# Engineering a minibinder against a LytTR family regulator

A lone tryptophan, set in a β-strand near several other hydrophobic residues, marked the site studied on this LytTR family transcriptional regulator from *Emticicia*.

Target sequence: MKTIRISKKDISPQEILYLESQGNYTMVYLNGNRKTLSSRTLQIFEEKLKDYNFFRVNRSHIVNFAAIEWLSTSCKDMCILLKSAEQFSISRRRRKLLSNIKR

Starting minibinder, 76 residues: SKEELEKLKRFYRRELLDGANEAVSVITEKKFWETLYLNSKLENAKSFKELDKAYKEMEEFKKELQKAKEELEKNQ

Computed backbone of the complex, before any changes:
């Protein structure tokens, strides 16, 4: 089982629900209501997690695809609802990718 | 009838997300956004006719994912 090193801990990507930018730091939210703070930026994590199904959904969040419960458009913005009940809006820049979906 | 429409929408949206998760090994960024697009079409359908059209698009997407999985396994 592969792990990645975060703040002196070996963490399986499968344990990660989402990542949130907090200035120059990144909070890594894990299953079981755990979290760990990293001194690395979201951009660094985007590269570290590129082979695992994590997607940058706005400037502040990277989300594990496996953690997604629903995708909602009932509000003004398209929102991602996680199994853990958090919600994130999808940025306008990311929504442009929808116009590039093959027809 | 409205209640039936909304129940069917939820069922198809669950089926979409479960199918995409089952094929997570081939979910590229483009396919992730296509999943979001299809979920939106299913959610926004205003009639059974519109919902059926969106469902057929979903089924085509699921077939594409299965084909990609088979191609990945062939190249191993």

All structures and outcomes below were computed from models of the binding interface, and none was measured. Each variant was made by substitution in the template, the best binder so far, and compared with it.

## 1. I27M

The substitution I27M replaced a branched side chain in a binder loop with a flexible one. Ile27 had no assignable contacts, because the starting design could not be placed reliably on the target. Predicted affinity was about the same, and the template was kept. The position of Met27 was also uncertain.

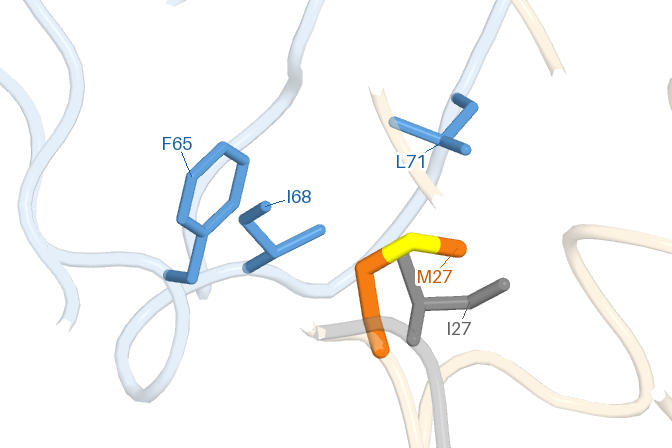
I27M near target Phe65, Ile68 and Leu71, with the old binder laid onto the new pose, the old side chain gray, the new one orange and target residues blue. In every panel, a dashed line is a polar contact in that particular model; some don't hold up in repeat predictions, and the text doesn't count them.

## 2. L17V

In the binder's first helix, L17V shortened Leu17, whose partners were unknown. The variant was a poorer predicted binder and was discarded. Its placement remained unresolved, but valine's low helix propensity may have contributed.

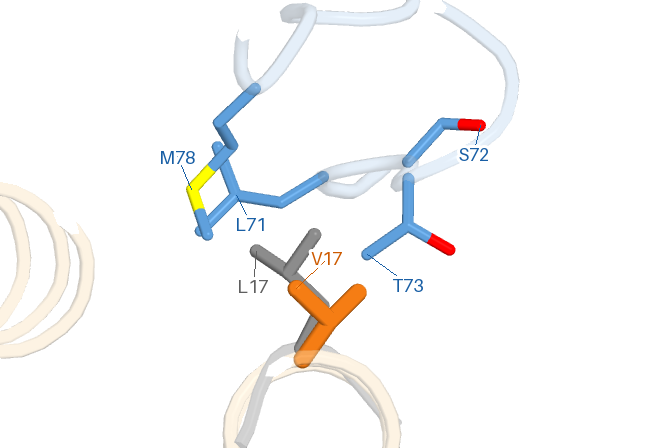
L17V near target Leu71, Ser72, Thr73 and Met78, with the old binder superimposed on the new pose.

## 3. N39D

N39D exchanged an amide in the binder's second helix for a carboxylate of similar size. The substitution was expected to reduce affinity, so Asn39 stayed. No dependable contacts emerged, although the added charge was a possible cause.

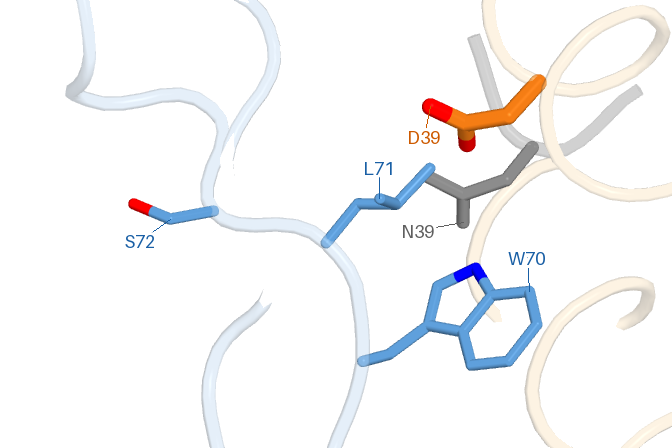
N39D beside target Trp70, Leu71 and Ser72.

## 4. E29S

E29S replaced a glutamate early in the second helix with a small, neutral residue. This variant ranked worse and was dropped. Serine favors helices less than glutamate does, but the model was too uncertain to establish a cause.

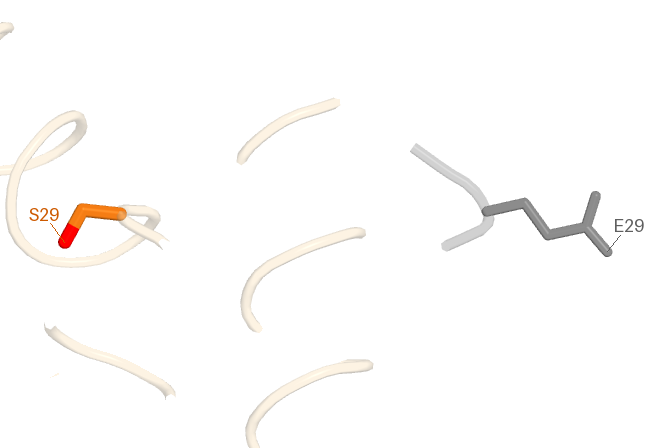
E29S, with the old binder overlaid on the new pose.

## 5. L17K

L17K put a positive charge in place of the binder's hydrophobic Leu17. Predicted affinity was lower, and leucine was retained. Lysine suits helices, so the loss of nonpolar character seemed the likelier reason, though no reliable contacts supported it.

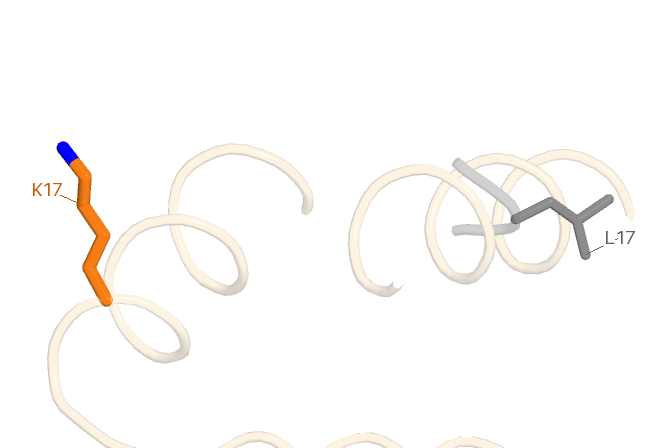
L17K, shown after laying the old binder onto the new pose.

## 6. F32M

In the second helix, F32M traded an aromatic ring for a flexible nonpolar chain. The ranking hardly moved, leaving the template unchanged. Neither side chain could be located confidently against the target.

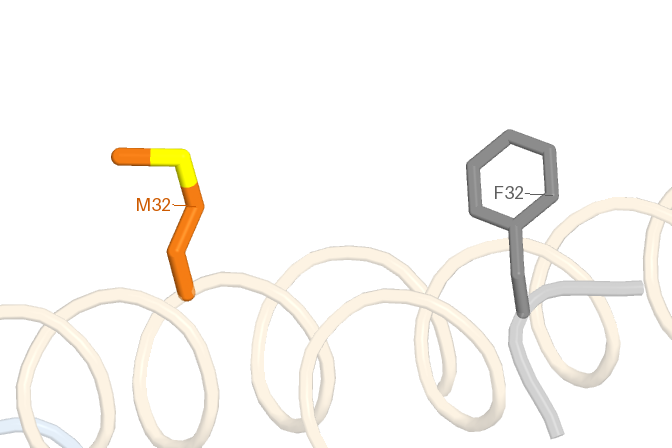
F32M, with the old binder aligned to the new pose.

## 7. F32Y

F32Y kept the same ring and added a hydroxyl group. This was expected to hurt binding and was not adopted. The arrangement remained doubtful, but the tolerance of methionine suggested that the position preferred a nonpolar side chain.

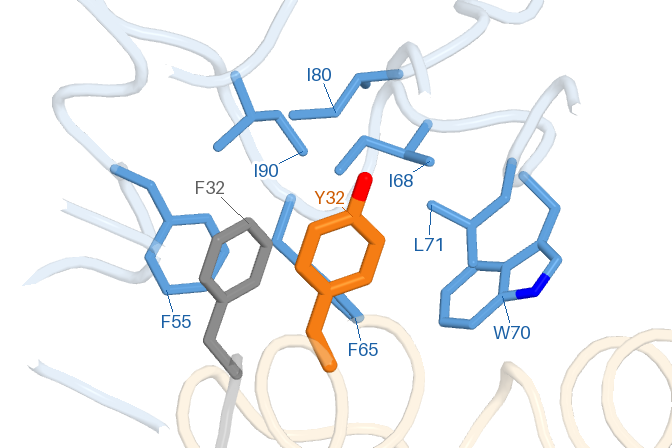
F32Y among target residues including Phe55, Phe65, Trp70 and Leu71.

## 8. W33K/E34A

W33K/E34A replaced neighboring aromatic and acidic binder residues, neither with known partners. The variant ranked about level with the template, which was kept.

The complex could now be interpreted: Lys33 lay against target Leu98 and Ile101, while Ala34 only grazed Ile101. A better-defined placement thus did not guarantee higher predicted affinity.

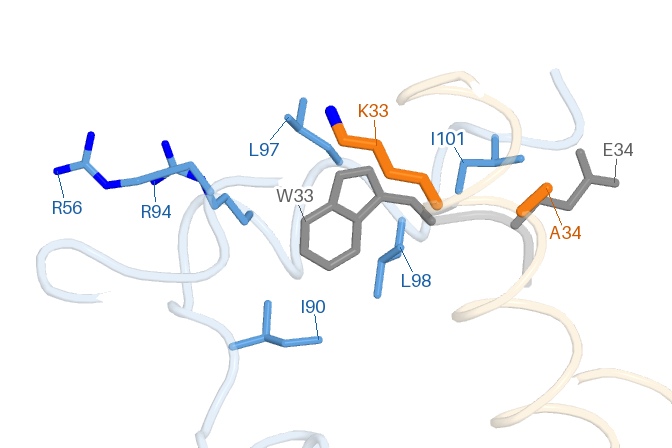
W33K/E34A near target residues including Ile90, Arg94, Leu98 and Ile101.

## 9. N21D/N39G

N21D/N39G changed an asparagine in each of the binder's first two helices. Predicted affinity was essentially unaltered, and neither substitution was carried forward. The model offered no trustworthy contacts, and the pairing could have concealed opposing effects.

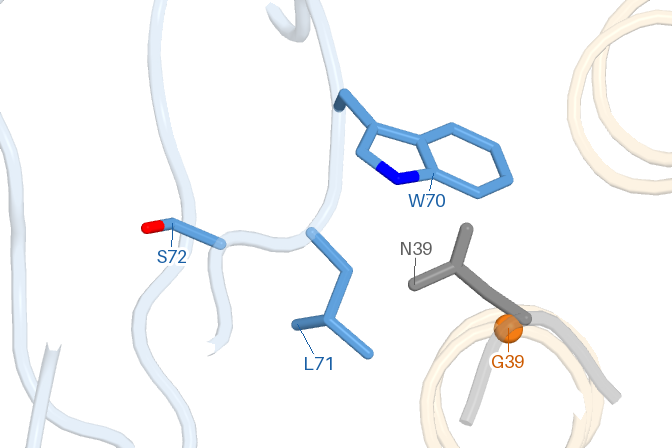
N39G beside target Trp70, Leu71 and Ser72.

## 10. L17P

L17P introduced a cyclic residue at the binder's Leu17. The result was a poorer predicted binder, which was set aside. Its contacts were unresolved, but proline lacks the backbone NH needed for helical hydrogen bonding and probably disturbed the first helix.

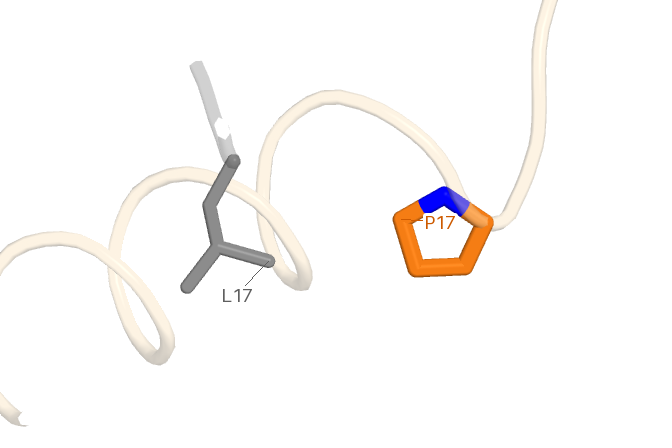
L17P, with the old binder superimposed on the new pose.

## 11. S40I

S40I placed a larger, hydrophobic side chain at the binder's Ser40, a second-helix residue without established contacts. It was expected neither to help nor to hurt appreciably, so serine remained. Ile40 rested against target Thr73 and Met78, contacts that did not explain the lack of gain.

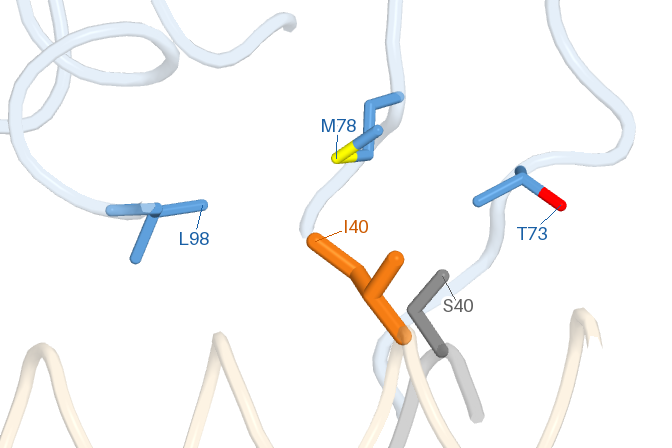
S40I with target Thr73, Met78 and Leu98.

## 12. N21Q

N21Q lengthened the binder's Asn21, also without established contacts, by one methylene group. Predicted affinity was far higher, and the variant became the template.

From the first helix, Gln21 formed hydrogen bonds to the backbone of target Phe65 and Ile68 and packed against Phe65. The extra length probably let the amide reach backbone groups that asparagine could not. Because hydrogen bonds are directional, they may also have fixed the binder's orientation on a largely hydrophobic surface. Consistently, the short Asp21 had brought no gain, although it was tested only alongside N39G.

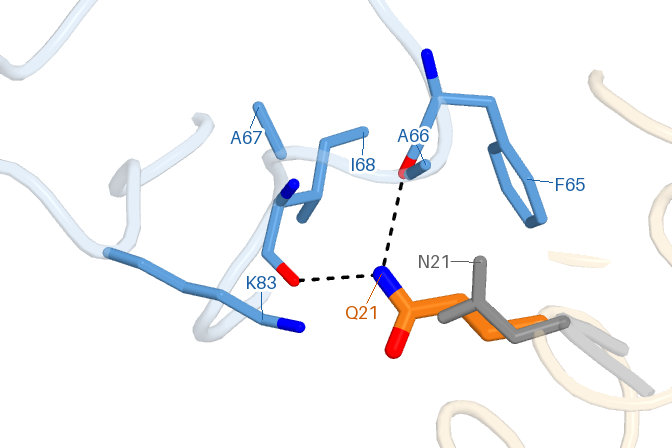
N21Q near target Phe65, Ala66, Ala67, Ile68 and Lys83.

## 13. L36I

L36I moved the branch point of a second-helix side chain that had touched target Leu71, Met78, Ile90 and Leu98. The variant was a better predicted binder, and L36I joined N21Q in the template.

Ile36 kept its contacts with Leu71, Ile90 and Leu98 but left Met78, while binder Leu17 lost contact with target Glu69. These losses did not account for the improvement. Isoleucine may simply have fitted the shape of the hydrophobic patch more comfortably.

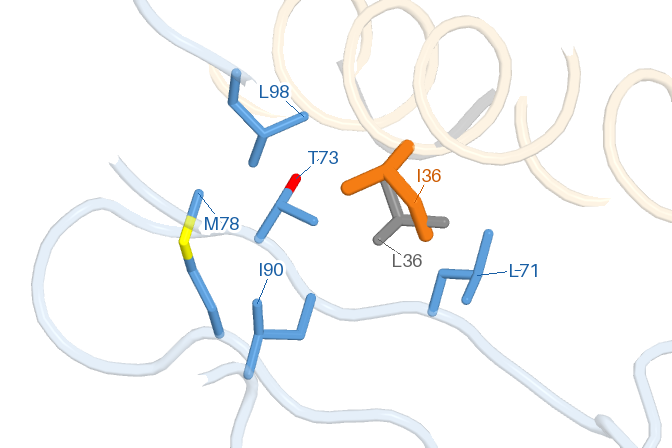
L36I among target Leu71, Thr73, Met78, Ile90 and Leu98.

## 14. V24A/Y37R

V24A/Y37R altered the binder's loop and second helix together. Val24 had packed against target Asn53 and hydrogen-bonded to it through its own backbone, while Tyr37 had lain against target Leu98 and Ile101. The pair was expected to enhance affinity, and both substitutions entered the template.

Ala24 lost the packing but kept the hydrogen bond, which needed no side chain. Arg37 only brushed Leu98, and binder Trp33 gained a contact with target Val57. The tryptophan may have been freed to settle more closely, but neither substitution could be credited alone.

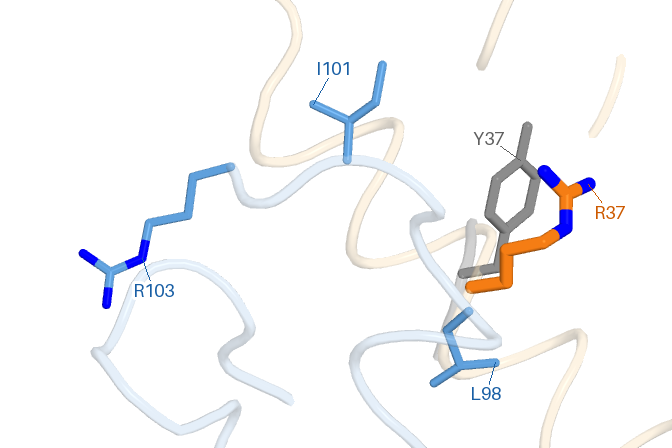
Y37R near target Leu98, Ile101 and Arg103.

## 15. E43D

E43D shortened an acidic side chain in the binder's second helix. Glu43 had touched target Ser72 and Thr73, with hydrogen bonds to the Thr73 side chain and the backbone of Thr73 and Ser74. The variant ranked better and became the template.

Asp43 retained only packing and a hydrogen bond with Thr73, so the contacts alone did not explain the gain. Aspartate has fewer rotatable bonds and may have engaged the target loop at a smaller cost in conformational freedom.

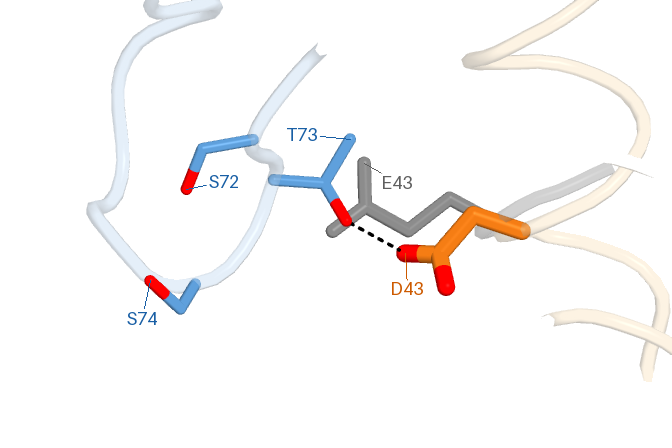
E43D beside target Ser72, Thr73 and Ser74.

## 16. L17F

L17F put an aromatic ring at the binder's Leu17, which now nestled against target Ile68, Trp70 and Leu71. Predicted affinity was lower, and the substitution was rejected.

Phe17 touched target Ile68, Glu69 and Leu71 but no longer Trp70. Target Phe65 lost binder Ala20 as a partner and gained Ala24, while binder Ile36 picked up contact with target Ile90. The ring may therefore have shifted the helix. Since valine, lysine and proline had also ranked worse on the starting template, the position seemed to favor leucine's combination of shape, hydrophobicity and helix propensity.

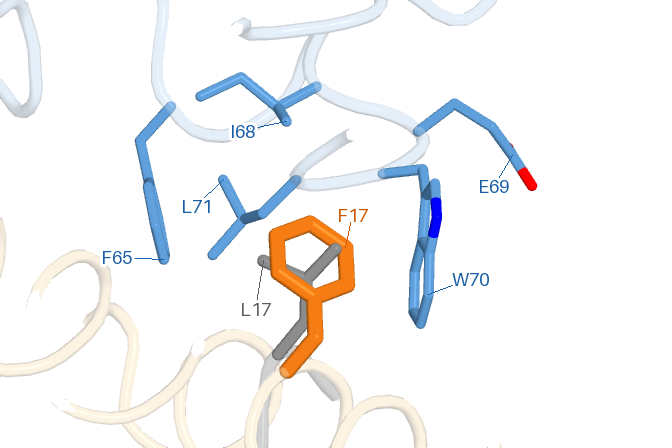
L17F with target Phe65, Ile68, Glu69, Trp70 and Leu71.

## The resulting design and the target's preferences

The best design carried N21Q/V24A/L36I/Y37R/E43D. It ranked far better than the start, and its interface was predicted with confidence.

Final sequence: SKEELEKLKRFYRRELLDGAQEAASVITEKKFWETIRLNSKLDNAKSFKELDKAYKEMEEFKKELQKAKEELEKNQ

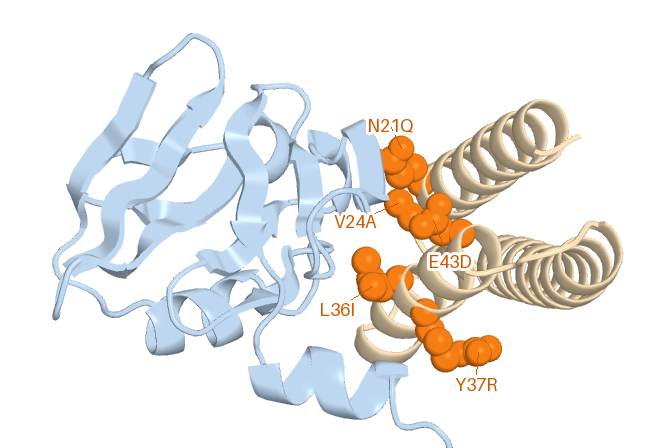
The final complex, with the target pale blue, the binder pale orange and side chains that differ from the start as orange spheres.

In the binder's first helix, the predictions favored glutamine at position 21, long enough to reach the backbone of target Phe65 and Ile68, and leucine at position 17 against target Trp70. Binder Arg13 and Arg14, never varied, also touched that tryptophan and hydrogen-bonded to the neighboring backbone, with Arg14 forming a salt bridge to target Glu69.

Nonpolar binder residues covered the adjoining hydrophobic surface. Ile27 and Phe32 met target Phe55 and Phe65, while Trp33 lay against target Val57, Ile90, Arg94 and Leu98. At position 36, isoleucine was preferred to leucine beside target Leu71 and Leu98.

Around this core, the predictions favored a short acid at binder position 43 for target Thr73, and Ala24 together with Arg37, which in the final model touched target Ile101. The binder's loop backbone hydrogen-bonded to target Asn53, and its neutral Asn39 to the backbone of target Leu71.

The predictions disfavored valine, lysine, proline or phenylalanine at binder position 17. With less structural support, they also disfavored serine at 29, tyrosine at 32 and aspartate at 39. Overall, they appeared to reward suitable reach and shape more than added bulk or additional contacts.